# Side-chain swaps in a minibinder for a bacterial NTF2 family protein

The starting design is a 67-residue, three-helix minibinder that sits against a bacterial nuclear transport factor 2 (NTF2) family protein. All structures and binding outcomes here are computed, and none comes from experiment.

Target: MILRDWVNSLFAAIDRQDAAAFAAFLAEDARFAFGNLPAVAGRDAIREFVAGFFASIRAVSHSVPDAWQSGDALTCRGEVTYTRHDGSTLTVPFANVLLMAGDRVRDYRIYADTSALYAAQ

Starting binder: NEEEAVKKFLKLFRKAKKQVKKYKAQGNLKKARKVAREARKKYADTPLGQYGDFAYYAFMAEIKKNQ

Computed backbone of the complex, before any changes:
């Protein structure tokens, strides 16, 4: 699989807020960690958590200019824009480090500071 | 243990979502909003605070749906 196409497919699933399509990228025993938050374990639990997160916002959009893979570690970086339900936005830089098992993600780690996301404007 | 705390959060999230939908169907929007606020408050000032925040905004969006 071509790395850029895989990354584009992953973020297309996220940006259309499709929790089932996102979860299909994961190994059954995957772990998912956002920033300093405790990891969610298991593909079904991650799908449920991510669906809840998508419901908490109006929209999400990623710009991912850089991606690379070294062995089983896939890294990508860019910016993510969240649109809150009131229409206001938050744009932050992000990086993902994904530990792969074949073409599935076993460990999905997100490095972004979204502490302002739920702050009222 | 953090893994158990996340499992407990997900169980709470499922129950709270059902309650929000129930109160909304009954036309009791005040009680539906109270469920959302209590979910947020329960996790405030804990390592899971952002999870409480996302539950709140997810439930408020559900309450406002079809307005």
């Amino acid at each position: 699989m071509i790395l850029r196409d895989w990354v584009n497919s992953l973020f297309a699933a996220i940006d259309r807020q499709d929790a089932a399509a996102f979860a299909a990228f994961l190994a059954e025993d995957a772990r998912f960690a956002f920033g300093n938050l405790p990891a969610v374990a298991g593909r079904d639990a991650i799908r449920e958590f991510v669906a809840g997160f998508f419901a908490s916002i109006r929209a999400v959009s990623h710009s991912v200019p850089d991606a690379w893979q070294s062995g089983d570690a896939l890294t990508c970086r860019g910016e993510v824009t969240y649109t809150r339900h009131d229409g206001s936005t938050l744009t932050v830089p992000f990086a993902n480090v994904l530990l792969m098992a074949g073409d599935r993600v076993r460990d999905y780690r997100i490095y972004a500071d979204t502490s302002a996301l739920y702050a009222a404007q | 243990n953090e893994e158990e705390a996340v499992k407990k959060f997900l169980k709470l999230f499922r129950k709270a979502k059902k309650q929000v939908k129930k109160y909304k169907a009954q036309g009791n929007l005040k009680k539906a909003r109270k469920v959302a606020r209590e979910a947020r408050k329960k996790y405030a000032d804990t390592p899971l605070g952002q999870y409480g925040d996302f539950a709140y905004y997810a439930f408020m969006a559900e309450i406002k749906k079809n307005q």

The binder's first and third helices lie across a target helix bearing E48, F49, G52, F53 and S56, and a loop bearing L37, P38 and V40. The third also reaches target H85, T114 and Y118, while binder R40, on the second, hydrogen-bonds to the Y118 backbone. Each variant is compared with the baseline, the best design so far. Swaps always name binder residues.

1. E2S/E3A/Q50N/Y57V shortens four side chains. E2 rests on target P38, E3 grazes R31, Q50 meets L37 and hydrogen-bonds to T114, and Y57 covers S56 and Y118. How does predicted binding compare with the baseline? It is far worse. The variant has no reliable placement on the target, perhaps because several supports shrink together.

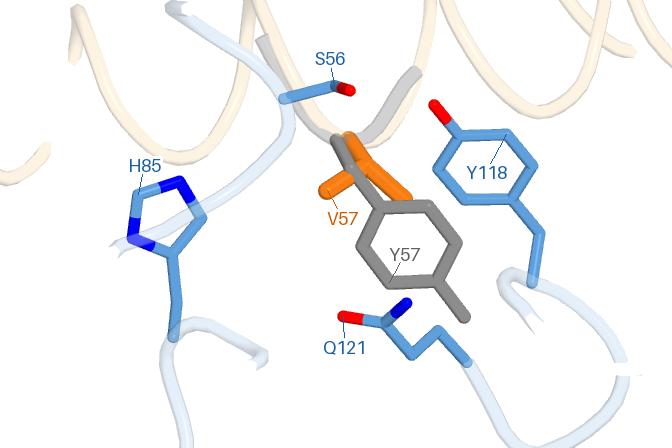
Y57V near target S56, H85, Y118 and Q121, with the old side chain gray, the new one orange and target residues blue. Dashes in these pictures mark polar contacts in a single prediction; the description keeps to bonds found in a majority of the models.

2. E2D alone shortens the first-helix acid resting on target P38. Is this a better binder? No, the two are predicted to be on par. D2 only brushes P38, suggesting that this contact contributes little.

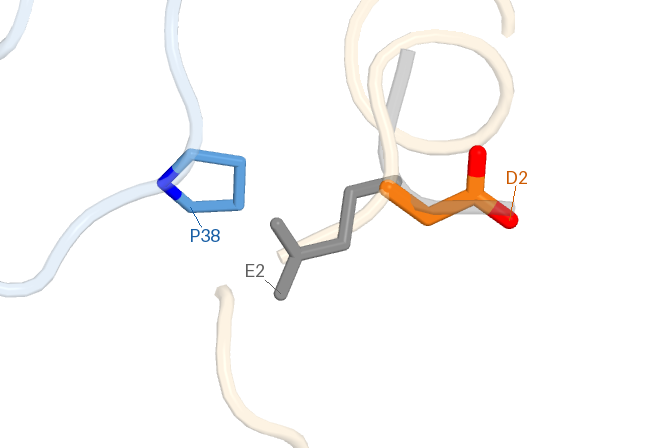
E2D beside target P38.

3. L48A/F54H/Y57R/A61V alters the loop before the third helix and the helix itself. L48 meets target P38, F54 lies among F49, G52, F53 and Y118, Y57 covers S56 and Y118, and A61 touches H85. Would binding get stronger? No, it is predicted to weaken greatly. No dependable bound arrangement emerges. Polar groups may suit this aromatic patch poorly, though no swap is isolated.

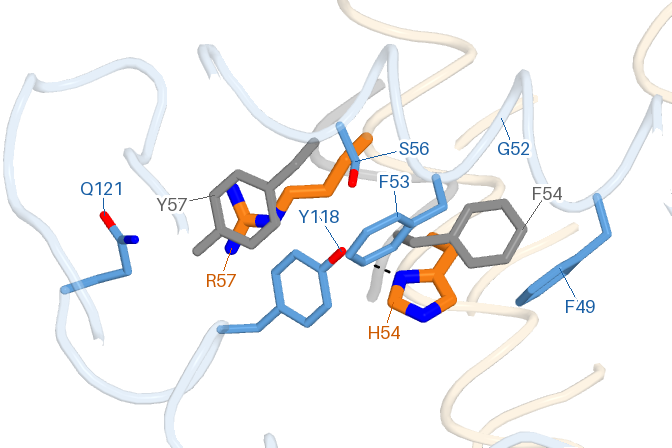
F54H and Y57R near target F49, F53, S56 and Y118.

4. V6M/F13W enlarges two first-helix residues: V6, against target P38 and V40, and F13, against G52. Is it true that binding is unaffected? No, predicted binding rises. M6 and W13 keep those contacts and both reach F49, so fuller burial of that ring is a plausible reason. The pair enters the baseline, with the credit shared.

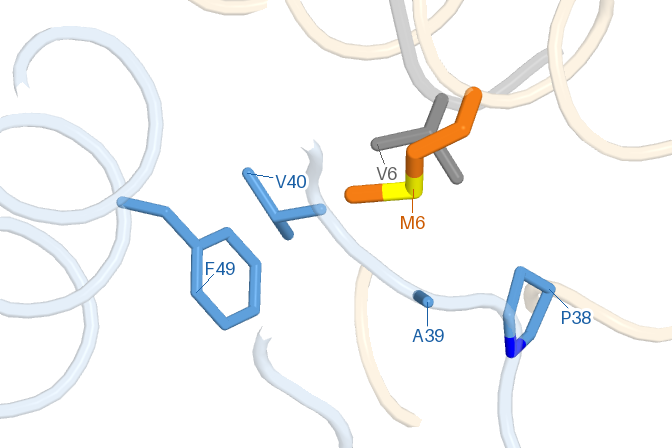
V6M near target P38, V40 and F49.

5. E2S/P47V/Y51N/D53G changes E2 on target P38, P47 at the edge of L37 and P38, and D53 on Y118. It also replaces Y51, which contacts F34, L37, P38 and F49 and hydrogen-bonds to the P38 backbone. How would it fare? Far worse, by prediction. N51 retains only L37, and G53 scarcely reaches Y118. Lost nonpolar packing may be responsible, as may a glycine in the helix or the loop's missing proline.

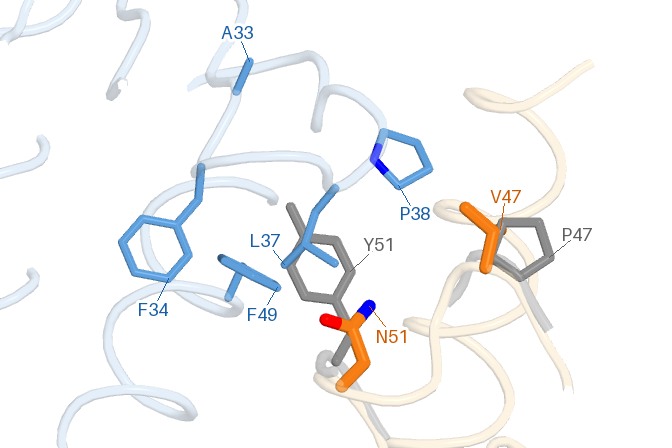
Y51N and P47V near target F34, L37, P38 and F49.

6. A58E lengthens a third-helix residue facing target A55 and S56. How does binding compare? It is predicted to be better. E58 adds G52 but forms no salt bridge, so the gain may come from its longer stem lying along the target helix. E58 joins the baseline.

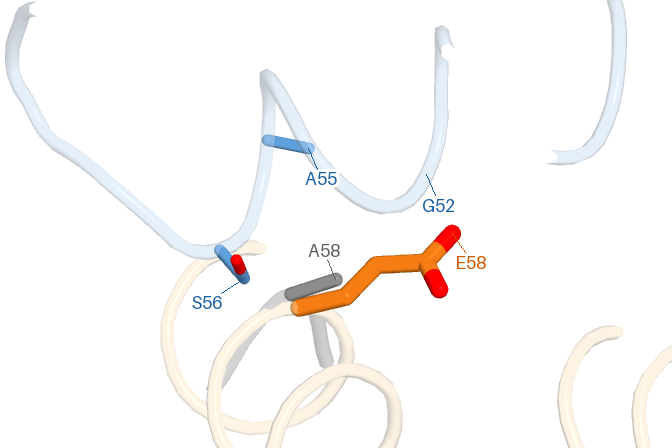
A58E against target G52, A55 and S56.

7. E2D/E3I/L10E/K17Y reworks the first helix. E2 rests on target P38, while E3 skims R31, L10 skims V40 and F49, and K17 skims E48. Does this make a better binder? No, the prediction is a far poorer one. Its position on the target becomes uncertain. E2D was tolerated alone, which points toward the others, perhaps the charge L10E places near nonpolar residues.

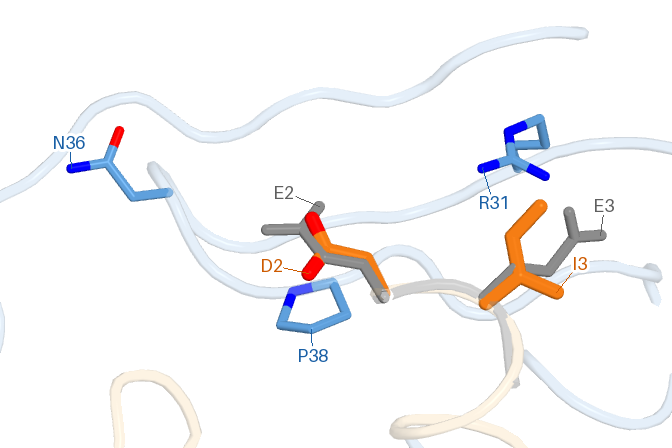
E2D and E3I near target R31, N36 and P38, with the variant overlaid on the earlier design's pose.

8. K8E reverses the charge of a first-helix residue with no lasting target contact. Would binding strengthen? No, it is expected to stay about the same. E8 also stays clear of the target, which probably explains the indifference.

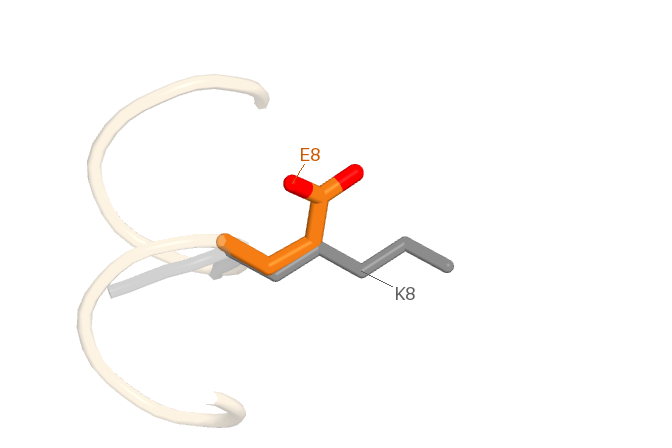
K8E, with no target residue close enough to draw.

9. Q50N alone shortens the third-helix amide that lies on target L37 and hydrogen-bonds to T114. Does it leave binding untouched? No, predicted binding drops. N50 loses the bond and only grazes L37 and Y118, while neighboring binder Y51 loses its bond to P38. Asparagine seems too short to bridge this gap.

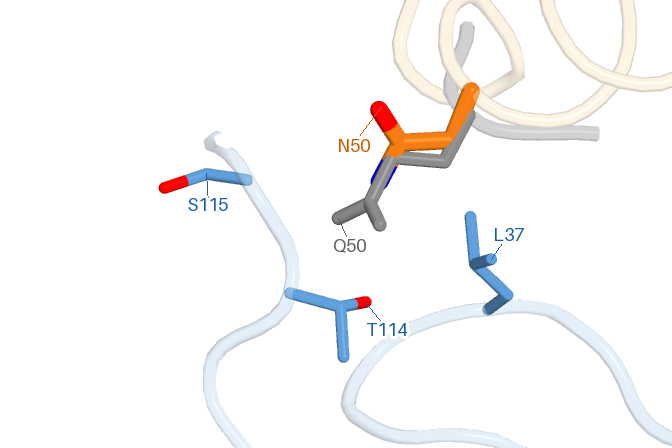
Q50N near target L37, T114 and S115.

10. D53F puts a ring in place of the third-helix acid against target Y118. How would this variant fare? Worse than the baseline, the prediction says. F53 still contacts Y118, but binder R40 loses its hydrogen bond to that residue's backbone. The aspartate may help position R40, or the ring may crowd it.

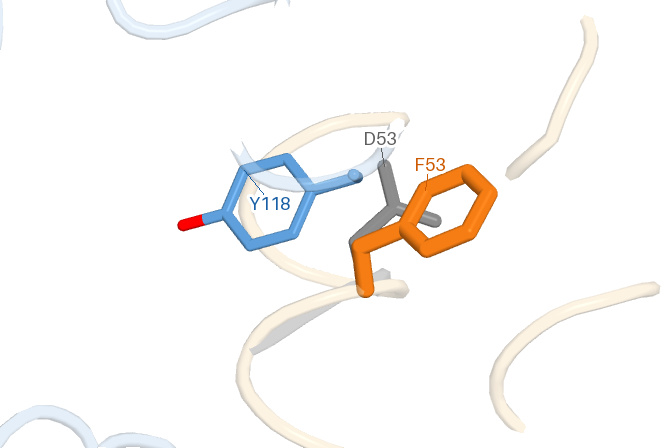
D53F beside target Y118.

11. M6L/W13Q/D53A/Y57N changes M6 on target P38 and F49, W13 on E48 and F49, D53 on Y118, and Y57 on S56 and Y118. How does it compare? It is predicted to bind worse. L6 shifts to L37, P38 and V40, Q13 loses regular contact, A53 hardly reaches Y118, and N57 keeps its partners. Uncovering F49 is one likely cost among these changes.

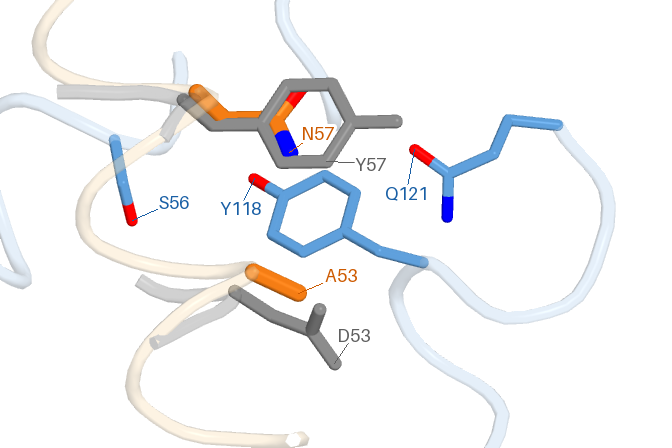
Y57N and D53A near target S56, Y118 and Q121.

12. Y57F removes the hydroxyl from the ring covering target S56 and Y118. Is the result a better binder? No, they are level in the prediction. F57 keeps both contacts and touches Q121, so the hydroxyl appears dispensable.

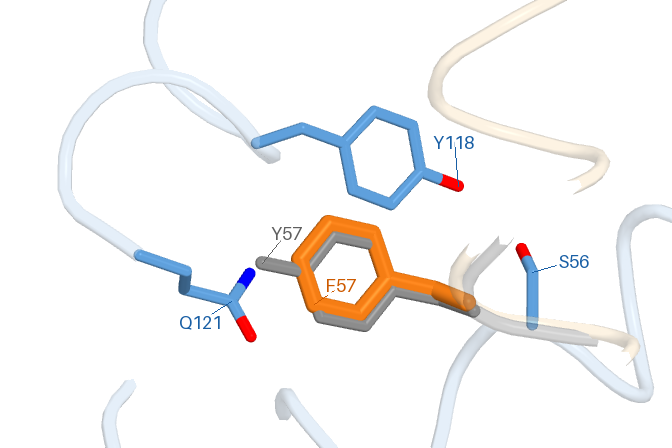
Y57F near target S56, Y118 and Q121.

13. K30S/P47I replaces K30, away from the target on the second helix, and loop residue P47, which brushes target L37. Would binding get stronger? No, it is predicted to weaken sharply. Neither new residue holds a target contact, and binder Y51 loses F34 and its bond to P38. The proline may shape the loop leading into the third helix, although it is not changed alone.

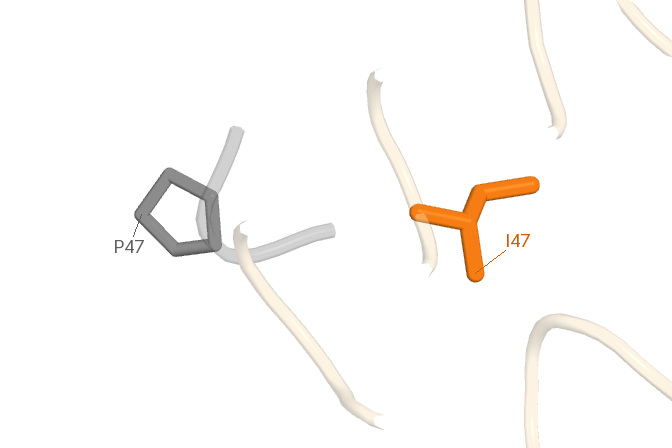
P47I, with the old binder overlaid on the new pose and no target residue close enough to draw.

14. E58N puts a shorter, neutral side chain where E58 lies along target G52, A55 and S56. Is binding unaffected? No, the predicted drop is large. N58 trades that packing for a hydrogen bond to the G52 backbone, and binder Q50 loses its bond to T114. Length cannot be the whole story, since alanine also packed here; asparagine's poor fit in helices may contribute.

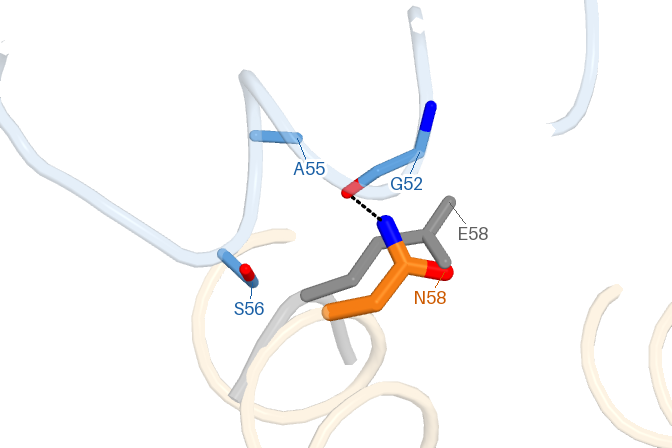
E58N against target G52, A55 and S56.

15. L48N makes a polar residue of the loop leucine resting on target P38. How would it fare? Far worse, as modelled. N48 makes only glancing contact with P38, and binder R40, Q50 and Y51 each lose a contact too. The leucine probably both covers the proline and steadies its surroundings.

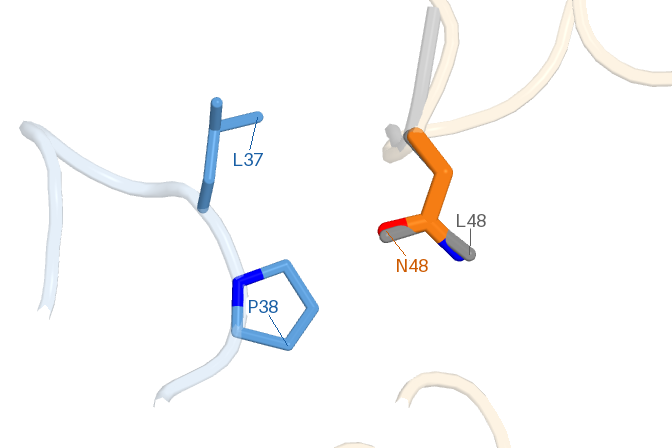
L48N near target L37 and P38.

16. E2D/L12D/K30S/Y51L changes E2 on target P38, along with L12 and K30, both off the interface. Y51 lies against F34, L37 and F49 and hydrogen-bonds to the F34 and P38 backbones. How does binding compare? It is predicted to be better. D2 keeps P38, while D12 and S30 stay clear. L51 retains L37 and F49 without the hydrogen bonds, and binder F9 gains F49. A compact nonpolar residue may let the helices settle better, but no swap can claim the gain alone. All four enter the baseline.

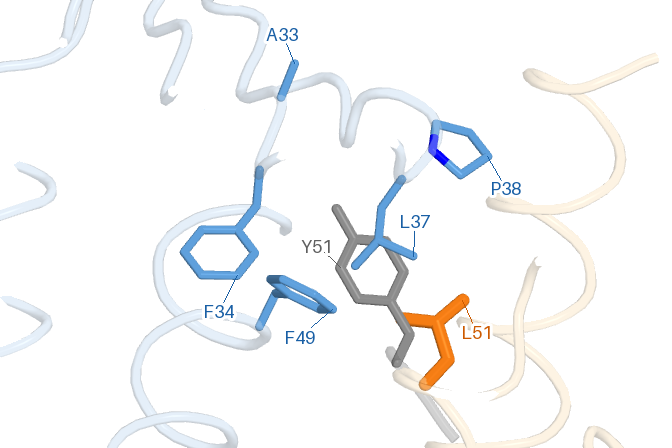
Y51L near target F34, L37, P38 and F49.

17. Q50L removes the amide that hydrogen-bonds to target T114. Is this the better binder? No, predicted binding is comparable. L50 leans on L37 and Y118 instead, and this packing may offset the lost bond. The baseline keeps Q50.

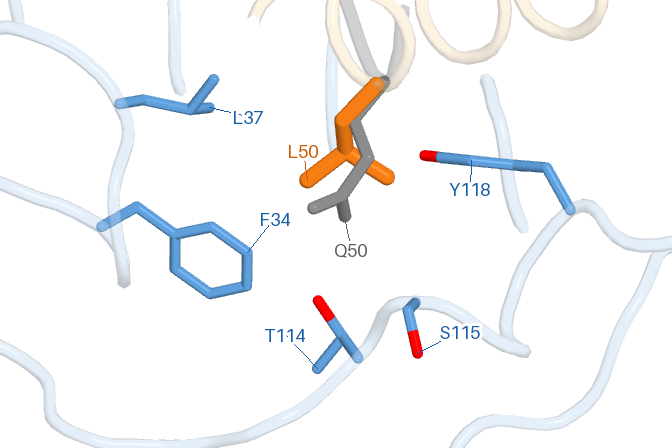
Q50L near target L37, T114 and Y118.

The best design overall is variant 16, which carries E2D/V6M/L12D/F13W/K30S/Y51L/A58E. It is predicted to bind far better than the start, with a confidently modelled interface.

Final binder: NDEEAMKKFLKDWRKAKKQVKKYKAQGNLSKARKVAREARKKYADTPLGQLGDFAYYEFMAEIKKNQ

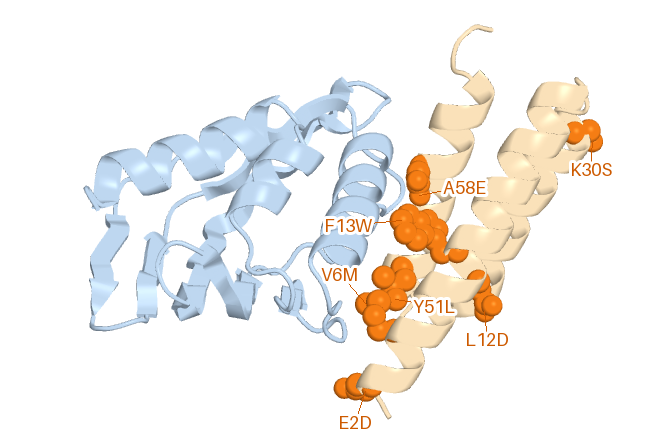
The final complex, with the target pale blue, the binder pale orange and side chains that differ from the start as orange spheres.

The predictions favor nonpolar cover over target F49 and the L37–P38 loop, supplied by binder M6, F9, W13, L48, L51 and F54. Position 51 appears to need hydrophobic contact more than hydrogen bonds. Along the target helix they favor glutamate at 58, and against Y118 either tyrosine or phenylalanine at 57. Glutamine and leucine serve equally at 50.

Around this core, the favored design keeps salt bridges from binder E3 and R14 to target R31 and E48, and the R40 bond to Y118, with D53 alongside. The predictions argue against asparagine at 48, 50 or 58 and phenylalanine at 53. Less firmly, because the swaps came in groups, they discourage replacing P47 or making positions 10, 13, 51 and 54 polar.